# Side-chain requirements of a nanobody directed at an HPr family protein

A site that mixes exposed hydrophobic groups with charges of both signs poses a double problem: a binder must cover the former without burying the latter unpaired. The target, an HPr family phosphocarrier protein from a Xanthomonadales bacterium, presented such a surface to a 118-residue nanobody. All structures and binding effects described here, however plausible, were computed rather than measured.

Target sequence: MPSKRVTIRNEFGLHARPATKLVECANRFDCEVRLSNGRRTVDGKSIMALLTLAAAPGMEVLLETHGNDEQRALEELESLIASGFGDPDP

Starting nanobody: QVQLVESGGGLVQPGGSLRLSCVASGFTVSTYSMNWFRQAPGKEREFVAGVIDLLGSTYYADSVKGRFTVSRDDAKNTVYLQMNSLKPEDTGVYYCKRNSALGFTSLWGQGTQVTVSS

Folding the sequences together gives this model.
């Protein structure tokens, strides 16, 4: 299953707004999406699970995808996170 | 057993409207993100619209934003796609999908054909 380490760059971390954007992106793909901070692994398609991850600015998380769309999903999610979830946020 | 059954497709003229239904059995629709995808001949299946699980917020592909509305009726365990201002490029088979959480494949319906033609 492909994976990449990505850094949360948003000023206030992975709060409700960027977490919603991550879920919207992940839901477009037919695969599992996982985010891990070394202690917890959470479902990237669950808004509540993402918020419990509590990823602060500068925190590195492991992004993993598994399934039919796994490579496309990994690439698009990495790009979304690297861009600061479309910063500035429209 | 769990399943999704789409209905409401058909032939319409450009500018017309259709309402698709997706009836779920064996699970509660409000506890999962539910999505609509479509596939035109010779193209890959593409995302159309979705409703996020417990939040219920909706989101759309740019190509349908402002014309399509996804909604959920918990009493009937059904998801709808209201399609207005239809264009020939909206032609395709429309699929209802329950997004899988961890460990499992997504659940798909059988699809319903939508044809927009003058």
């Amino acid at each position: 299953m492909p994976s990449k380490r990505v850094t949360i760059r948003n000023e206030f971390g992975l709060h409700a707004r960027p977490a919603t954007k991550l879920v919207e992106c992940a839901n477009r793909f037919d695969c599992e999406v996982r985010l891990s901070n070394g202690r917890r692994t959470v479902d990237g398609k669950s808004i509540m699970a993402l918020l419990t991850l509590a990823a602060a600015p500068g925190m590195e998380v492991l992004l993993e995808t598994h399934g039919n769309d796994e490579q496309r999903a990994l690439e698009e999610l990495e790009s979304l996170i690297a861009s600061g979830f479309g910063d500035p946020d429209p | 057993q769990v399943q999704l059954v789409e209905s409401g497709g058909g032939l319409v003229q450009p500018g017309g409207s259709l309402r698709l239904s997706c009836v779920a059995s064996g699970f509660t629709v409000s506890t999962y993100s539910m999505n609509w995808f479509r596939q035109a001949p010779g193209k890959e299946r593409e995302f159309v619209a979705g409703v996020i699980d417990l939040l219920g917020s909706t989101y759309y592909a740019d190509s349908v934003k402002g014309r399509f509305t996804v909604s959920r009726d918990d009493a009937k365990n059904t998801v709808y796609l209201q399609m207005n201002s239809l264009k020939p490029e909206d032609t395709g088979v429309y699929y209802c999908k329950r997004n899988s959480a961890l460990g499992f494949t997504s659940l798909w319906g059988q699809g319903t054909q939508v044809t927009v033609s003058s």

Residues were numbered sequentially along each chain, without an antibody scheme. Initially, binder Ser33 (CDR1), Tyr59 (CDR2) and Asn99 (CDR3) all hydrogen-bonded to Asn27 on a target helix, while binder Leu102 rested on the target's strands. Each candidate was made from, and compared with, the best design so far, termed the template.

## 1. Tyr59Lys

With Tyr59Lys in place, predicted binding fell sharply. The tyrosine had lain against target Glu24 and Asn27, hydrogen-bonding to the latter, whereas the lysine variant could not be placed reliably. A flexible cation was probably a poor substitute for the ring, even beside a glutamate.

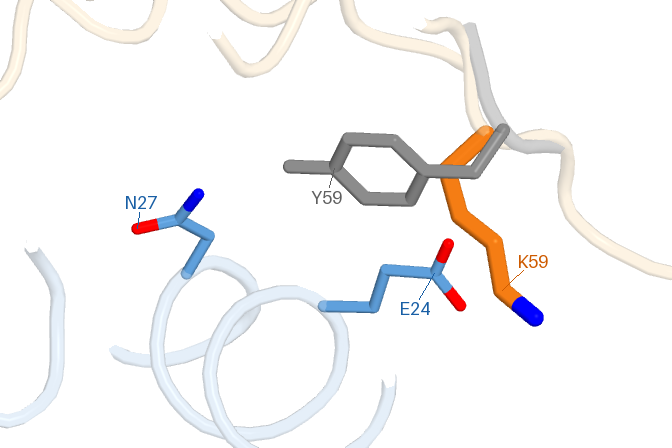
Tyr59Lys overlaid on the earlier pose, with the old side chain gray, the new one orange, and target Glu24 and Asn27 blue. These views use one predicted model apiece and draw its polar contacts as dashes; the discussion ignores those that don't recur across predictions.

## 2. Ile52Thr + Phe104Asn

Modelling Ile52Thr + Phe104Asn suggested better binding to the target. In CDR2, the smaller threonine kept target Val23 and exchanged Glu24 for Ile47, while CDR3 position 104 still only grazed target Glu32. Binder Ser33 gained a hydrogen bond to the target's Lys45 backbone, and binder Asp53 one to its Ser46, perhaps through closer seating. Neither mutation could be credited alone, and both entered the template.

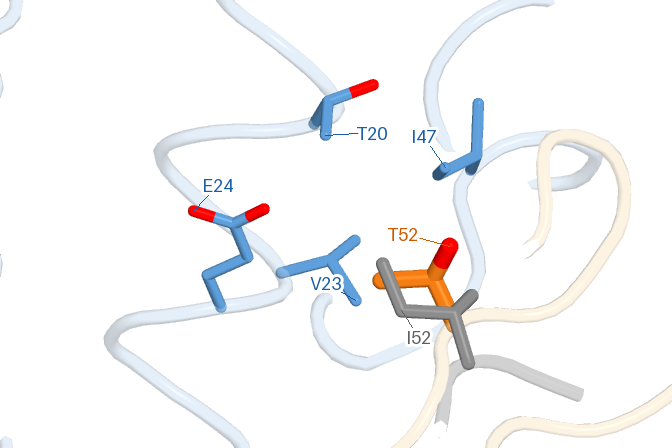
Ile52Thr beside target Thr20, Val23, Glu24 and Ile47.

## 3. Asn99Arg

The prediction for Asn99Arg amounted to a large setback. Arginine formed a salt bridge with target Asp43 but gave up the hydrogen bond to target Asn27, and binder Asp53 lost its bond to the target's Met48 backbone. The new charge pair apparently did not repay the disturbance.

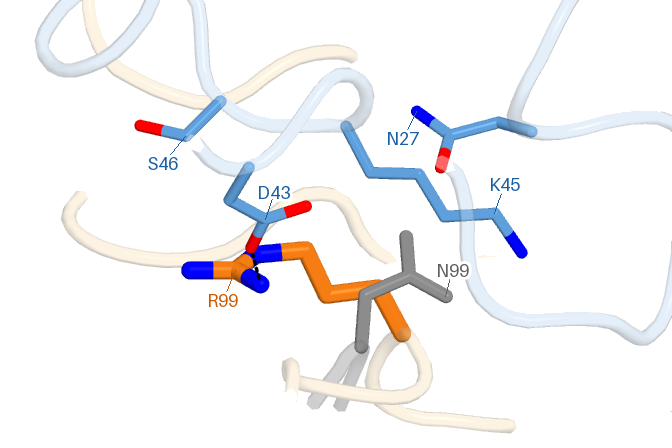
Asn99Arg among target Asn27, Asp43, Lys45 and Ser46.

## 4. Ser33Leu + Asp53Pro

With Ser33Leu + Asp53Pro, the binder was predicted to grip the target far worse. No dependable complex emerged. The serine had hydrogen-bonded to target Asn27 and the Lys45 backbone, and the aspartate to target Ser46 and the Ile47 and Met48 backbone. Neither new side chain could form such bonds.

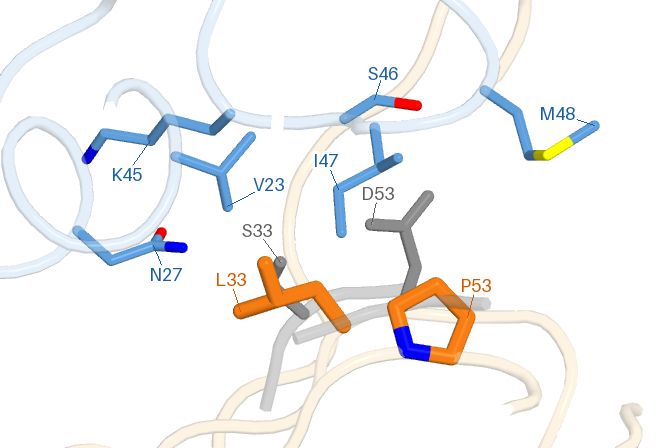
Ser33Leu + Asp53Pro near target Asn27 and Lys45 to Met48.

## 5. Asn99Ser

Asn99Ser made the nanobody, by prediction, a tighter binder than the template, and it was carried forward. Serine preserved both the hydrogen bond to target Asn27 and the packing against target Lys45. The unchanged contacts did not explain the gain, although a shorter side chain may have fitted more easily.

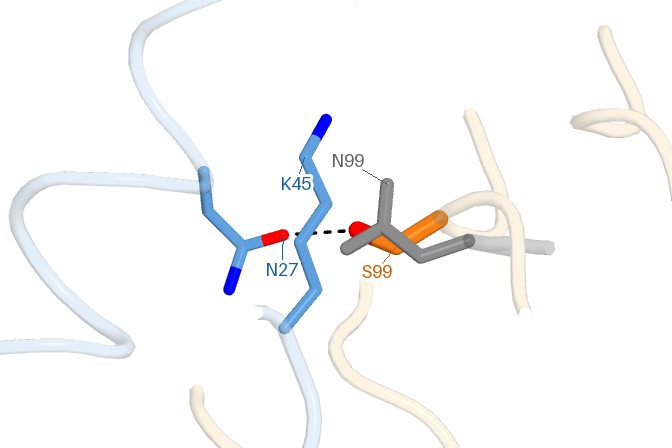
Asn99Ser with target Asn27 and Lys45.

## 6. Ser33Trp + Leu102Glu

The expected effect of Ser33Trp + Leu102Glu was much weaker binding, and no convincing bound arrangement was found. Tryptophan put a large ring where serine had made two hydrogen bonds, while glutamate put charge where leucine had covered target Arg34, Thr41, Val42 and Asp43. Either could have been responsible.

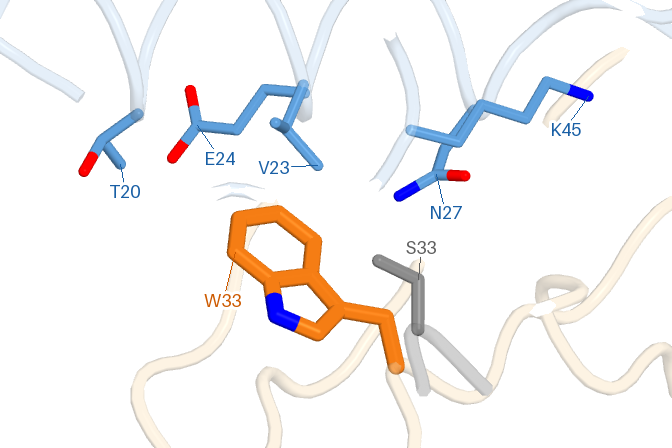
Ser33Trp near target Val23, Glu24, Asn27 and Lys45.

## 7. Ser33Arg

With Ser33Arg in place, computed binding dropped steeply, leaving the binder's position uncertain. Arginine offered several hydrogen-bond donors, but it was probably too long for the space in which serine had linked target Asn27 and the Lys45 backbone.

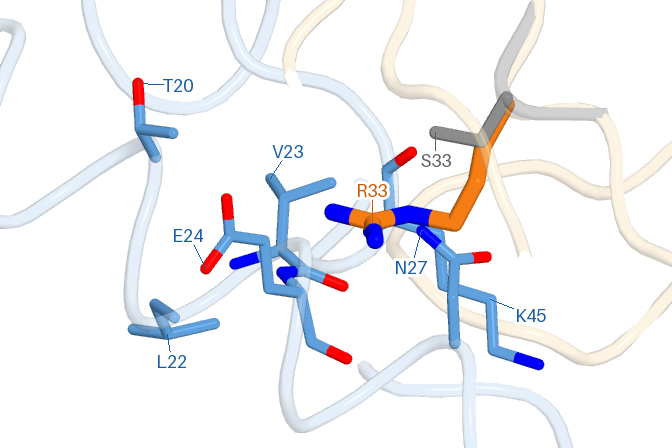
Ser33Arg overlaid on the earlier pose, near target Val23, Asn27 and Lys45.

## 8. Thr52Arg

Evaluation of Thr52Arg pointed to far poorer predicted binding. Threonine had nestled against target Val23 and Ile47, whereas the variant gave no trustworthy complex. This hydrophobic patch had accommodated both isoleucine and threonine, so it seemed to prefer compact, uncharged groups.

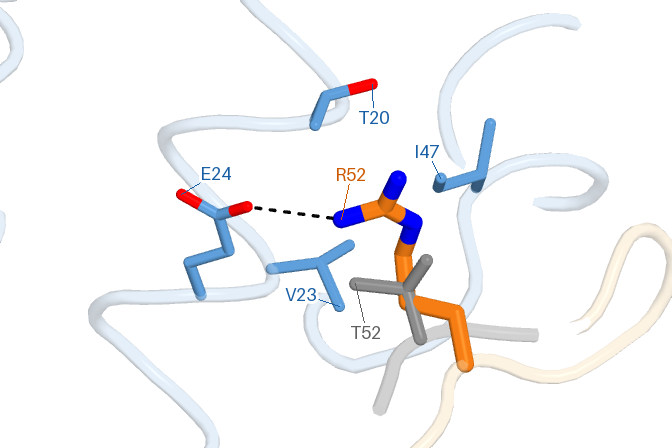
Thr52Arg beside target Thr20, Val23, Glu24 and Ile47.

## 9. Ser33Leu

Ser33Leu alone was, in sum, a major predicted setback. The side chain could no longer hydrogen-bond to target Asn27 or the Lys45 backbone, and no reliable placement emerged. Leucine thus seemed sufficient to explain candidate 4, leaving the effect of Asp53Pro unresolved.

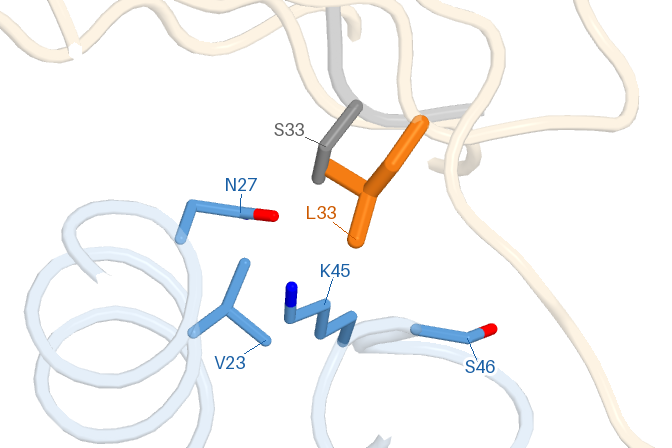
Ser33Leu with target Val23, Asn27, Lys45 and Ser46.

## 10. Ala101Gly

With Ala101Gly, the modelled binder gripped the target better. The CDR3 alanine had only brushed target Asp43, but the glycine backbone hydrogen-bonded to that residue and to the main chain of target Val33. Removing the methyl group plausibly let the loop settle against the strands. Although binder Tyr59 lost its bond to target Asn27, glycine joined the template.

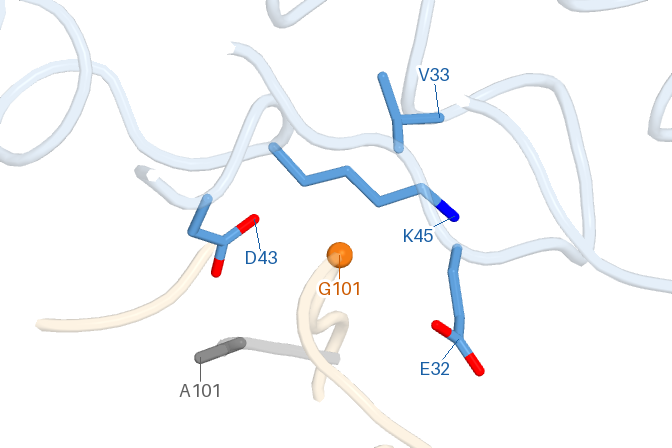
Ala101Gly near target Val33 and Asp43, with the old binder overlaid on the new pose.

## 11. Ser99Tyr

Relative to the template, Ser99Tyr was expected to give a much looser binder. Tyrosine reached target Asp43 and Lys45 but abandoned the hydrogen bond to target Asn27, which also lost contact with binder Asn35. As with arginine, bulk here appeared to disrupt more than it added.

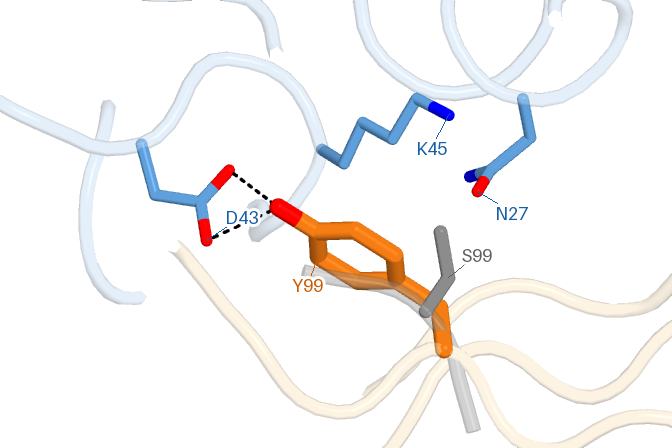
Ser99Tyr among target Asn27, Asp43 and Lys45.

## 12. Ser33Asp + Leu55Pro

The predicted effect of Ser33Asp + Leu55Pro was a severe weakening of binding, without a credible complex. Aspartate lacked the hydroxyl donor that serine had offered near target Asn27 and Lys45. Proline replaced a leucine lying on target Ile47 and may have distorted CDR2. Their contributions could not be separated.

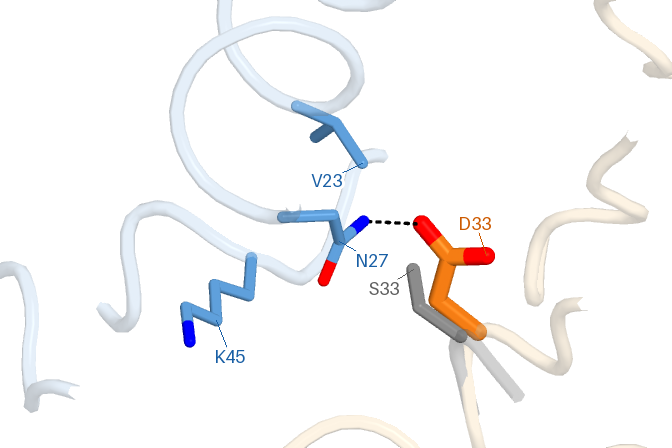
Ser33Asp near target Val23, Asn27 and Lys45.

## 13. Asn35Met + Ser100Arg

With Asn35Met + Ser100Arg in place, modelled binding fell greatly. In CDR1, methionine still touched target Asn27 but lost the hydrogen bond. In CDR3, arginine lay against target Cys31 and Glu32, whereas serine had made little contact. The missing bond was one possible cause, though neither mutation was tested alone.

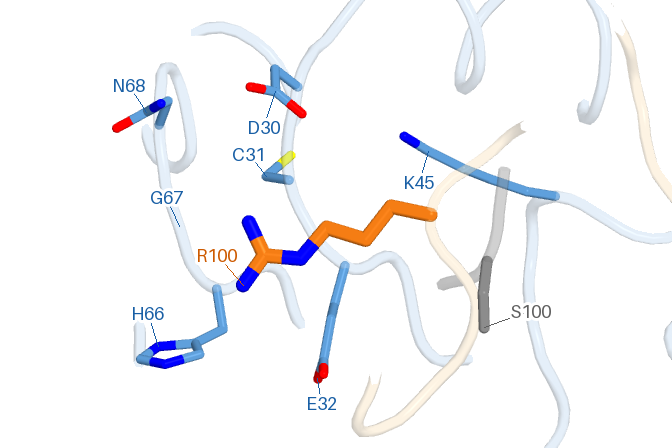
Ser100Arg near target Asp30, Cys31, Glu32 and Lys45.

## 14. Ser99Thr + Leu102Ile

Modelling Ser99Thr + Leu102Ile suggested much poorer binding. Isoleucine kept leucine's strand contacts and added target Thr41, but threonine lost the hydrogen bond to target Asn27, as did binder Asn35. One extra methyl group may have crowded this polar cluster, although the isoleucine could not be excluded as a cause.

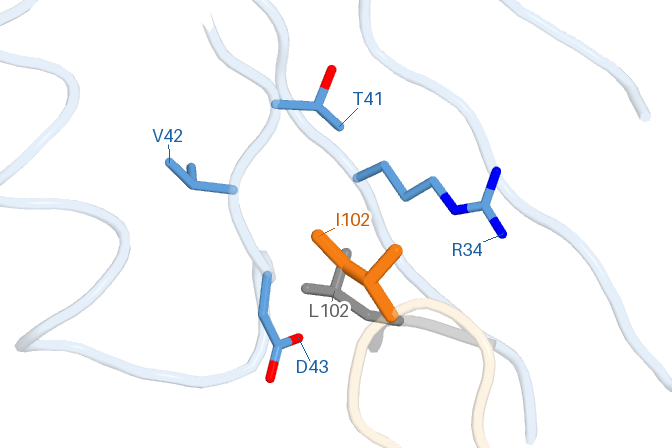
Leu102Ile with target Arg34, Thr41, Val42 and Asp43.

## 15. Asp53Arg

The computed verdict on Asp53Arg was a large setback. Aspartate had bonded to target Ser46 and the backbone of Ile47 and Met48, at the start of a helix, where exposed amide groups generally favor negative charge. Arginine made no lasting contact, probably because both its charge and its length were mismatched.

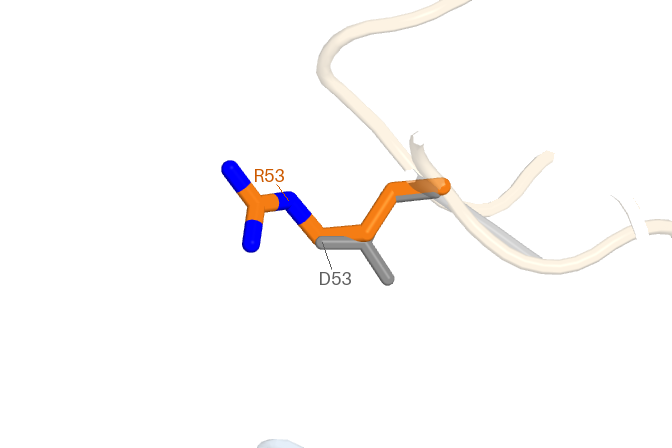
Asp53Arg with the old binder overlaid on the new pose and no target residue close enough to draw.

## 16. Tyr59Leu

With Tyr59Leu, the binder was expected to hold the target less well. Leucine retained target Glu24 but not Asn27, which also lost its hydrogen bond to binder Asn35. The penalty was milder than lysine's on an earlier template, suggesting that a neutral hydrophobe partly replaced the ring.

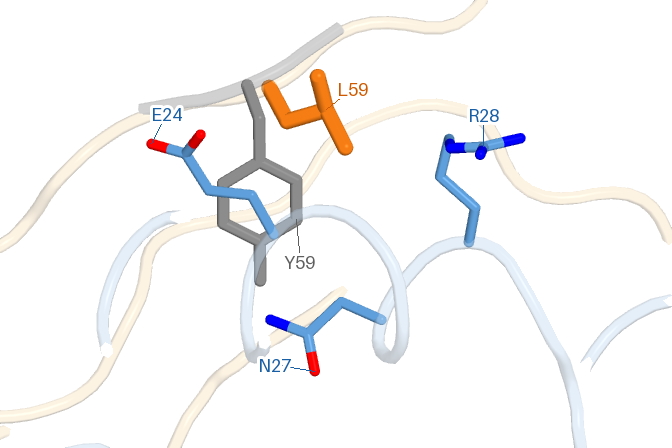
Tyr59Leu beside target Glu24, Asn27 and Arg28.

## 17. Gly103Tyr

Gly103Tyr left predicted binding about level with the template, neither tighter nor looser, and was not retained. This CDR3 position traded a backbone hydrogen bond to target Glu32 for packing against target Arg34, and the two effects may have cancelled.

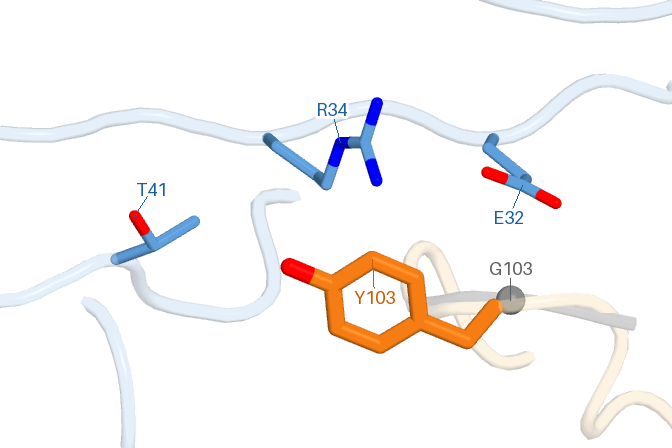
Gly103Tyr with target Glu32, Arg34 and Thr41.

## 18. Ser33Asn + Leu102Glu

The expected effect of Ser33Asn + Leu102Glu was far weaker binding. Asparagine kept the bond to the target's Lys45 backbone but not that to its Asn27. Glutamate lost target Arg34 and Val42 and scarcely met Asp43, possibly through charge repulsion. Both positions lost interactions, so neither could be singled out.

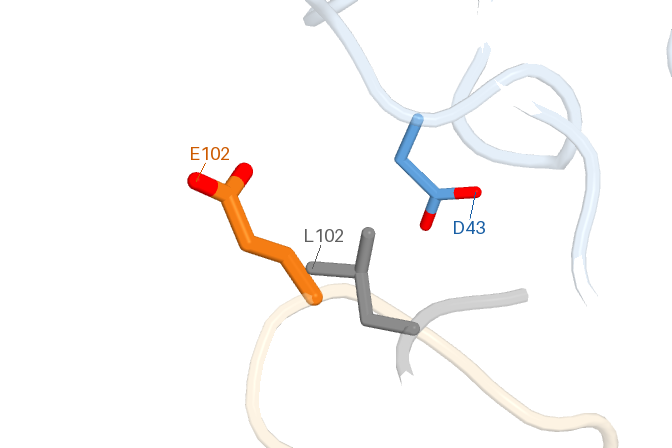
Leu102Glu near target Asp43, with the old binder overlaid on the new pose.

## 19. Tyr59Arg + Gly101Ala

With Tyr59Arg + Gly101Ala in place, predicted binding declined steeply. Arginine kept target Glu24, lost Asn27 and brought its positive charge close to target Arg28. Restoring alanine removed the backbone hydrogen bonds to target Val33 and Asp43. Earlier candidates suggested that both mutations contributed.

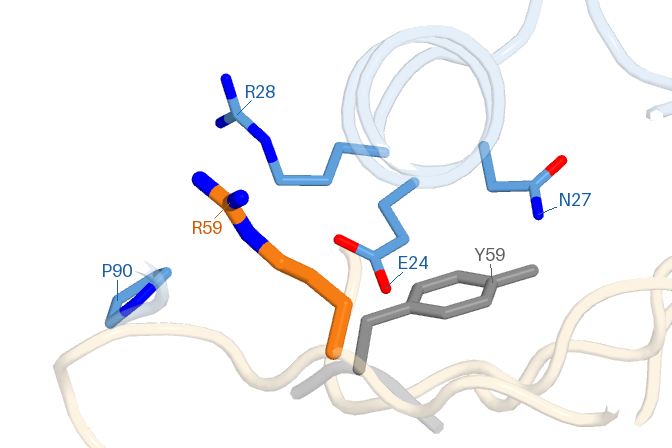
Tyr59Arg near target Glu24, Asn27 and Arg28.

## The resulting design and its interface

The best design was candidate 10, carrying Ile52Thr + Asn99Ser + Ala101Gly + Phe104Asn. It was predicted to bind far better than the starting nanobody, through a confidently modelled interface.

Final sequence: QVQLVESGGGLVQPGGSLRLSCVASGFTVSTYSMNWFRQAPGKEREFVAGVTDLLGSTYYADSVKGRFTVSRDDAKNTVYLQMNSLKPEDTGVYYCKRSSGLGNTSLWGQGTQVTVSS

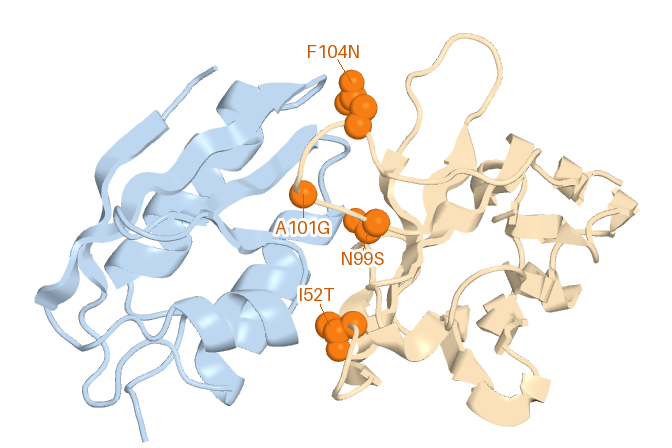
The final complex, with the target pale blue, the binder pale orange and side chains differing from the start as orange spheres.

The predictions favored small, neutral hydrogen-bonding side chains around target Asn27, supplied by binder Ser33, Asn35 and Ser99, with the aromatic Tyr59 alongside. In CDR2, they favored aspartate at position 53, facing the helix that begins at target Ile47, and a compact, uncharged residue at 52. Binder Leu54 and Leu55 covered the adjoining hydrophobic surface. Against the target's strands, the preferred CDR3 had glycine at 101 for backbone hydrogen bonding and leucine at 102 for packing, although 102 was never varied alone. Position 103 tolerated a large ring.

The predictions argued against bulk at binder positions 33 and 99, long cationic side chains at 52, 53 and 59, and, less certainly, negative charge at 102. New contacts, even a salt bridge, did not compensate when binder position 35 or 99 gave up its hydrogen bond to target Asn27.